# Reshaping a minibinder's interface with a HicB family antitoxin

The binder covers a surface where exposed strands, carrying a tryptophan and a histidine, lie beside a helix offering leucine and phenylalanine. This surface belongs to a type II toxin-antitoxin system HicB family antitoxin from Micromonosporaceae.

Target sequence, possibly a single domain: MKTYTAKARRSDGWWAISVPEIKGVHSQARRLGQVEAMARDAIALFLDVSPRSFKVQVDPELSEEVVDARLARAELIKAQQRADEATKRALRKLLAANLSVREAADLVGVSPGRVSQLVPSKKTAPSAKAMPKQGSRGKKGSAAATPRQPAGI

Starting binder, 70 residues: VLRALERLEESGNLTPAQIPFKIDRILNSEDKEELQRPETRRAIQEILTKIAKKHGVDINPKVFIEAVEQ

In silico complex, binder last:
Amino acid sequence: MKTYTAKARRSDGWWAISVPEIKGVHSQARRLGQVEAMARDAIALFLDVSPRSFKVQVDPELSEEVVDARLARAELIKAQQRADEATKRALRKLLAANLSVREAADLVGVSPGRVSQLVPSKKTAPSAKAMPKQGSRGKKGSAAATPRQPAGI
Amino acid sequence: VLRALERLEESGNLTPAQIPFKIDRILNSEDKEELQRPETRRAIQEILTKIAKKHGVDINPKVFIEAVEQ
């Protein structure tokens, strides 16, 4: 029912625990996975209630580096979702305009196999030759637009 | 505060959860200026180490003292 926050910060190689909703209540844990249990015990003893009568939410203090990594990873996920949706929209229009799967793949920068995965309908374009070759980029850059680090890193 | 911590060291029939709780309660009752005195901090750290050993609990005395000073 009631939820208390177990704020946890690094202190001398341990997790120092405070409970902002209850001034003056502190605890500690050696490991992050122990923070909830330690906070629950301290809260239950302080309030003289069952340790099962409330919820504890662990809120670890994060370093700038961890926050930055979390934000960067979240942006990567959002960017991938946007790219997938934009790719599907473009492929649908290109195939509806009678471009071939290969031509649509080249223009968007994905493989022809990826086109079939993203737009698996019977709308696969019948003709590959609606126009003369569209520049040389289709021959080189048919791989994904997002390069991967080499395996040897 | 030292006298209260000494009584805690000598106490029996305490659960592991009660030890860190009682340490926190005792330290919070003390004047923050007194806790900043080097002699007092050393004495508190020593007694907390003894309490941890006697009752078989895993604590870091510095973390308790620093938490109260905040």

All structures and binding effects here are computed predictions, not laboratory measurements.

Binder helix 2 runs from the target's helix to its G24 and H26, while binder helix 5 and the preceding loop cover target W14 and Q28.

## Q18M and D24F

Binder Q18 rests against target L45, and binder D24 hydrogen-bonds to the backbone and side chain of target H26. Replacing them with methionine and phenylalanine is predicted to weaken binding greatly. No reliable pose emerges, so contacts cannot explain the loss.

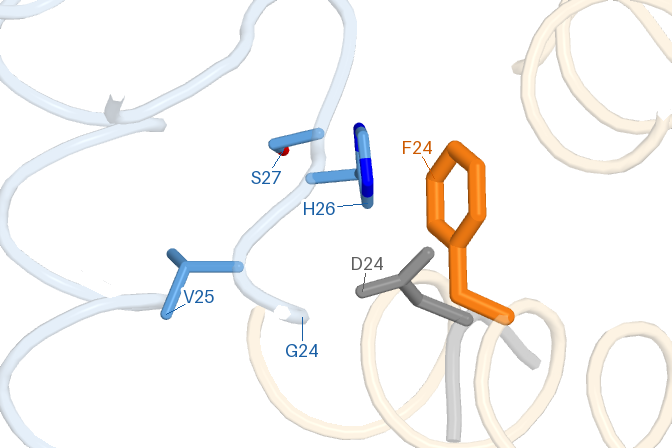
D24F near target G24 and H26, with the old side chain gray, the new one orange and target residues blue. Throughout, dashed lines are the polar contacts of just the one model drawn; the text follows the consensus of the predictions, so the two can differ.

## A17N and D24P

This variant alters binder A17, which touches target D41, and binder D24, the partner of target H26. It is expected to be a weaker binder than the start. Both new residues keep their neighbors, but the hydrogen bonds to target H26 and G24 disappear. Proline may distort helix 2.

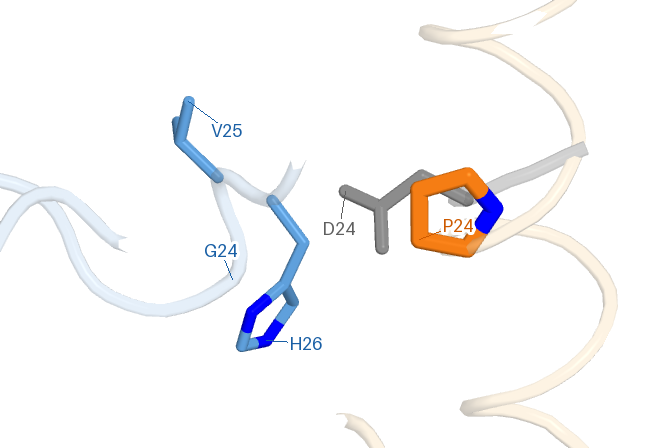
D24P beside target G24, V25 and H26.

## A17G and I59V

A17G removes the methyl group against target D41, while I59V shortens a loop residue grazing target W14 and Q28. Predicted binding weakens sharply. Binder G17 makes a backbone hydrogen bond to target D41, but bonds to the target backbone at G24 and H26 are lost. Glycine's flexibility may let the helix shift.

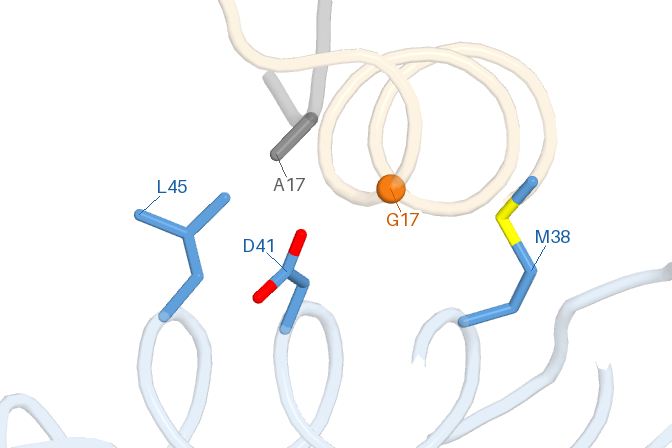
A17G near target M38, D41 and L45.

## A17M and N60D

A17M enlarges the residue beside target D41. N60D charges a loop residue that hydrogen-bonds to target D12 and Q28 and lies against W14. A much weaker binder is expected, with no dependable placement. Repulsion from target D12 is plausible, though methionine could also contribute.

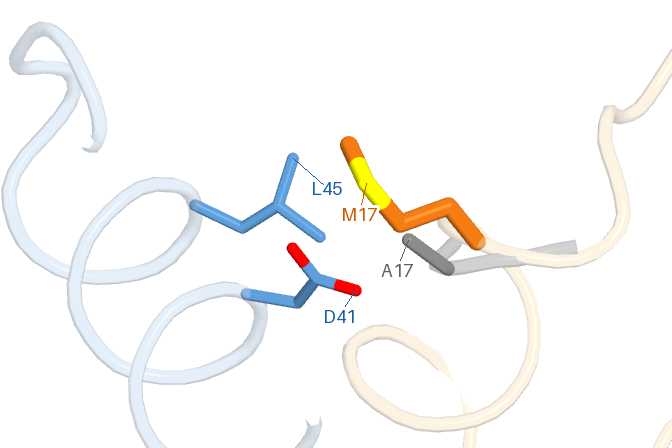
A17M, overlaid on the earlier design's pose, near target D41 and L45.

## E9Y, F21Y, D24L and N28Q

In the starting binder, F21 touches target L45 and F46, D24 bonds to target H26, N28 bonds to the target G24 backbone, and E9 has no lasting contact. Together, the four replacements are predicted to strengthen binding, and all are carried forward.

Binder Y21 and Q28 preserve their predecessors' contacts. Binder L24 lies against target H26 without hydrogen bonds, and some contacts elsewhere lapse. Leucine may help because it costs less to remove from water than aspartate, but its contribution is not isolated.

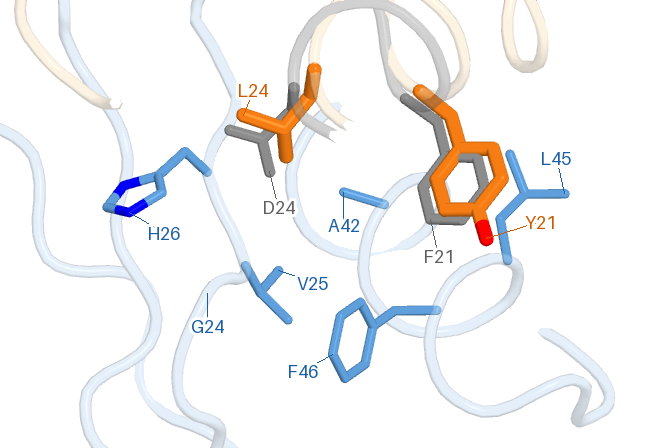
D24L and F21Y with target H26, L45 and F46.

## Y21F and I59V

Y21F removes the hydroxyl from the ring against target L45 and F46, and I59V trims the residue skimming target W14 and Q28. Compared with the best design so far, this variant is expected to bind more weakly. Both positions keep their contacts, leaving no clear explanation. Either the hydroxyl or isoleucine's bulk could matter.

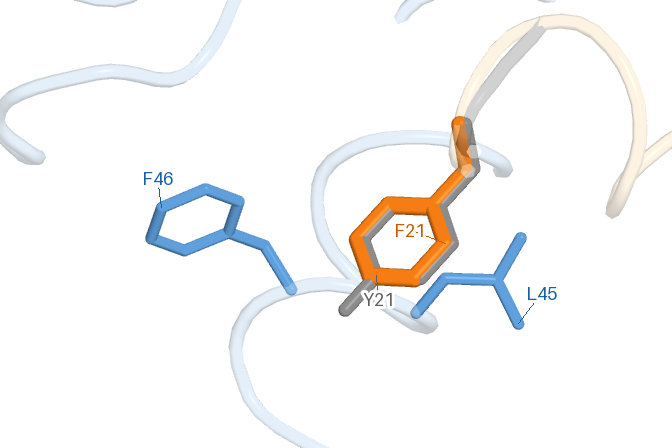
Y21F beside target L45 and F46.

## Y21A and F64E

Two binder rings are replaced: Y21, against target L45 and F46, and F64, against target Q28. The pair is predicted to weaken binding severely. The binder's placement becomes uncertain, perhaps because so much nonpolar surface is gone.

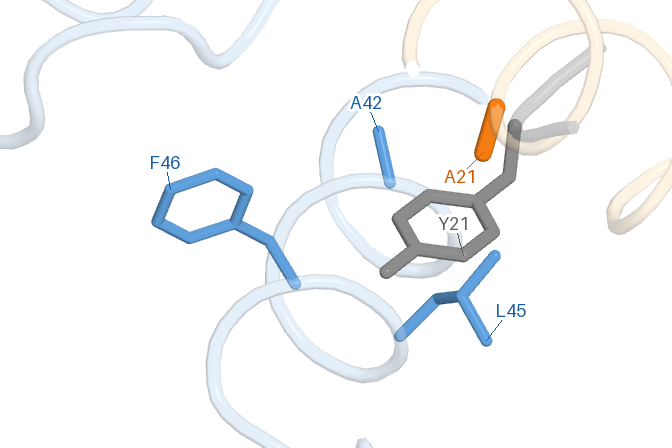
Y21A near target A42, L45 and F46.

## R25L, Q28T, E66N and A67Y

Binder R25 and A67 touch target F46 and H26, respectively, while binder Q28 and E66 hydrogen-bond to target G24 and S11. With all four replaced, a far weaker binder is expected. There is no trustworthy pose to inspect, but tyrosine may crowd the space that alanine fits.

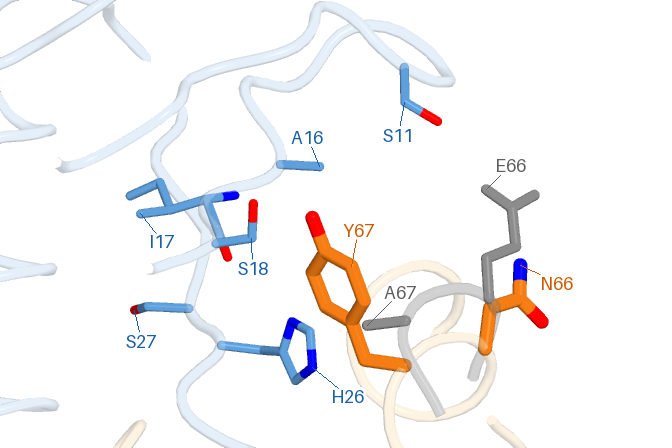
A67Y and E66N near target S11, A16 and H26.

## L24N and R25Q

Amides replace binder L24, against target H26, and binder R25, against target F46. The prediction is much weaker binding. Binder N24 still touches the histidine and adds a hydrogen bond to the target G24 backbone, while binder Q25 hardly reaches the phenylalanine. The new bond probably cannot repay the reduced nonpolar coverage.

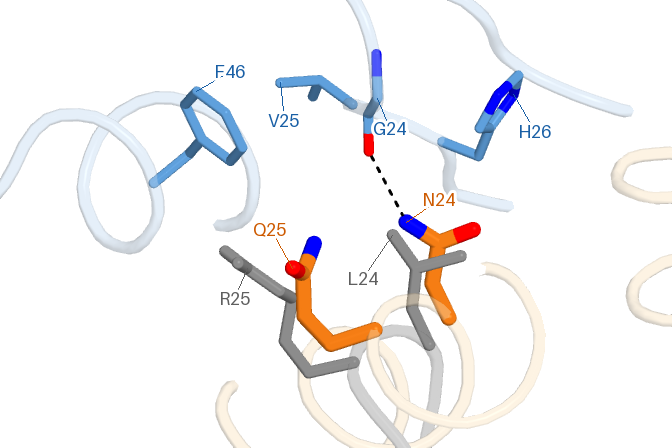
L24N and R25Q with target G24, H26 and F46.

## Y21M and L24A

Y21M exchanges the ring on target L45 and F46 for a flexible chain, and L24A shrinks the side chain on target H26. These replacements are predicted to weaken binding greatly. No convincing pose results, possibly because helix 2 fits both patches less closely.

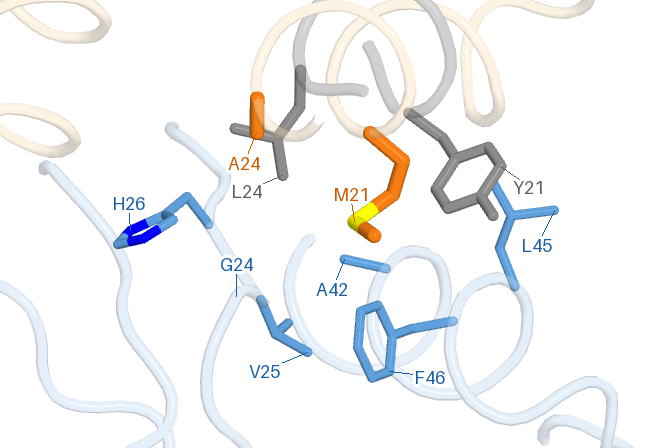
Y21M and L24A near target H26, L45 and F46.

## P20L and V63I

Binder P20 only brushes target M38, while binder V63 sits among target S11, A16 and Q28. The variant is expected to be a stronger binder and becomes the best design so far.

Binder I63 contacts target W14, A16 and Q28, and binder F64 gains target S27, although binder E66 loses its bond to target S11. Binder L20 remains peripheral. Isoleucine may fill its site better, leucine may steady helix 2, or both.

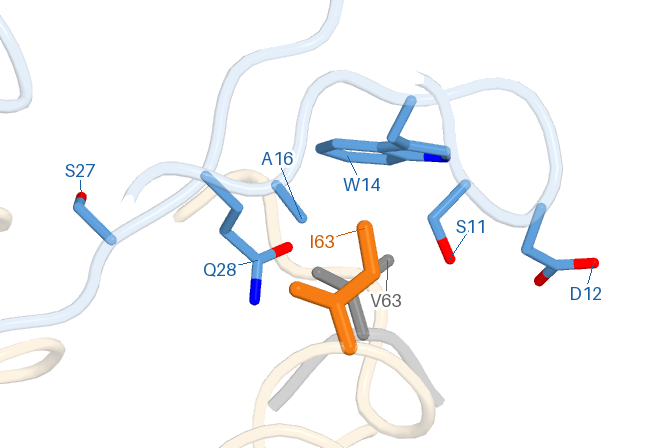
V63I among target S11, W14, A16 and Q28.

## R25F and D58E

Binder R25 leans on target F46, and binder D58 touches target W14 while forming a salt bridge with target R30. Replacing both is predicted to weaken binding. Binder F25 finds no stable partner, and E58 keeps the tryptophan contact but loses the bridge. Since its charge is unchanged, side-chain length probably matters.

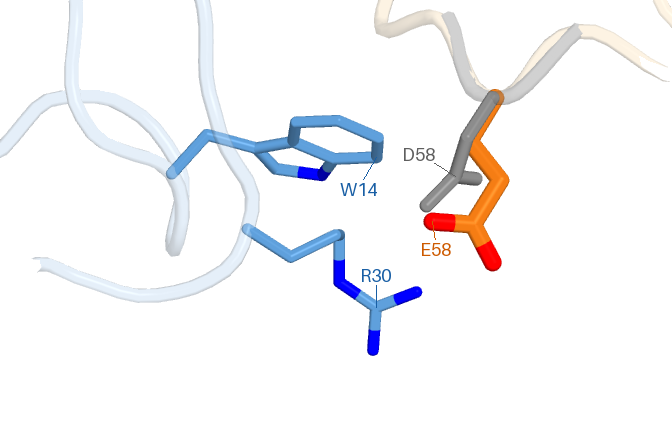
D58E beside target W14 and R30.

## A17L, Y21F, K62R and F64H

Binder A17 meets target D41, and binder Y21 meets target L45 and F46. In binder helix 5, K62 grazes target D12 and F64 spans target H26, S27 and Q28. The four replacements give a far weaker predicted binder. Without a reliable pose, the cause remains unresolved.

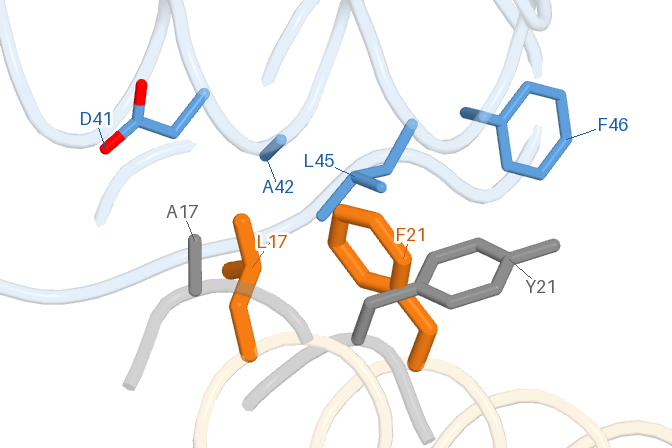
Y21F and A17L, overlaid on the earlier design's pose, near target D41, L45 and F46.

## A17P and Q45I

A17P places proline beside target D41, and Q45I changes a binder residue with no persistent target contact. Predicted binding is essentially unchanged, and neither replacement is kept. Binder P17 retains the contact, probably because proline is tolerated near the start of a helix.

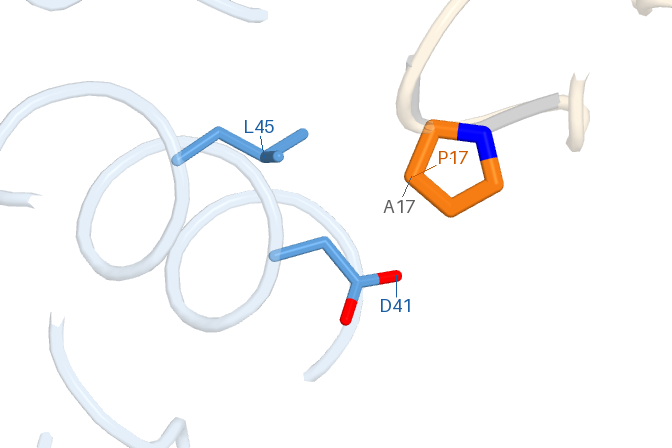
A17P near target D41 and L45.

## I19V, L48V, F64L and V68A

Of these four binder residues, only F64 steadily touches the target, along H26, S27 and Q28. Shrinking all four is expected to leave binding about the same, so the best design so far stands. Binder L64 retains little contact, but binder L20 reaches target Q28, and binder I63 and E66 engage target S11, which may compensate.

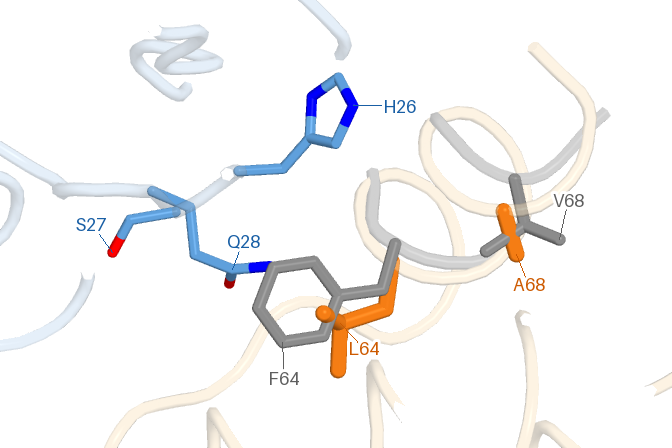
F64L and V68A with target H26, S27 and Q28.

## Q18K, Y21M, L24F and Q28R

Binder Q18 and Y21 share target L45, with the tyrosine also touching target F46. Binder L24 covers target H26, and binder Q28 bonds to target G24. This variant is predicted to weaken binding substantially.

Binder K18 and M21 still reach target L45, and binder F24 touches target G24 and H26. However, binder R28 loses the hydrogen bond, and both M21 and R25 are out of contact with target F46. These losses likely contribute.

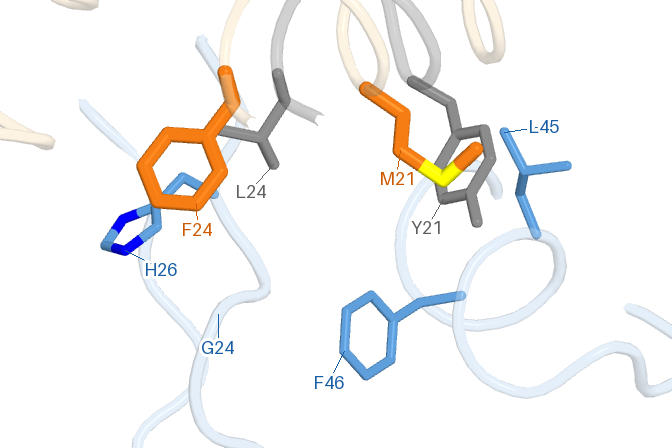
L24F and Y21M with target G24, H26, L45 and F46.

## The resulting design

The best design overall carries E9Y, P20L, F21Y, D24L, N28Q and V63I. It is expected to be a stronger binder than the start, and its interface is modelled with confidence.

Final sequence: VLRALERLYESGNLTPAQILYKILRILQSEDKEELQRPETRRAIQEILTKIAKKHGVDINPKIFIEAVEQ

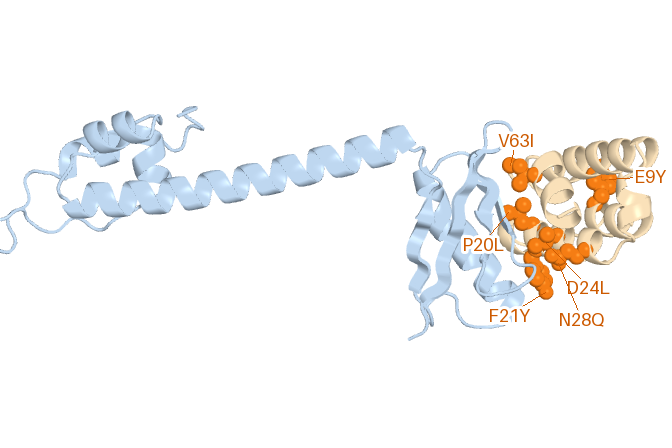
The whole final complex, with the target pale blue, the binder pale orange and side chains differing from the start as orange spheres.

## What this target wants

On binder helix 2, the predictions favor tyrosine at 21 against target L45 and F46, leucine at 24 over target H26, arginine at 25 along target F46, and glutamine at 28 bonding to the target G24 backbone. In the binder loop, they favor aspartate at 58 for target R30 and asparagine at 60 for target D12. On helix 5, they favor isoleucine at 63 against target W14, A16 and Q28, a hydrophobic residue at 64, and alanine at 67 beside target H26.

Because the replacements come in groups, these individual preferences are inferences. The predictions argue against removing the ring at binder position 21, placing phenylalanine, proline, alanine or asparagine at 24, giving up arginine at 25, making 64 polar, or disturbing the loop's polar pairings.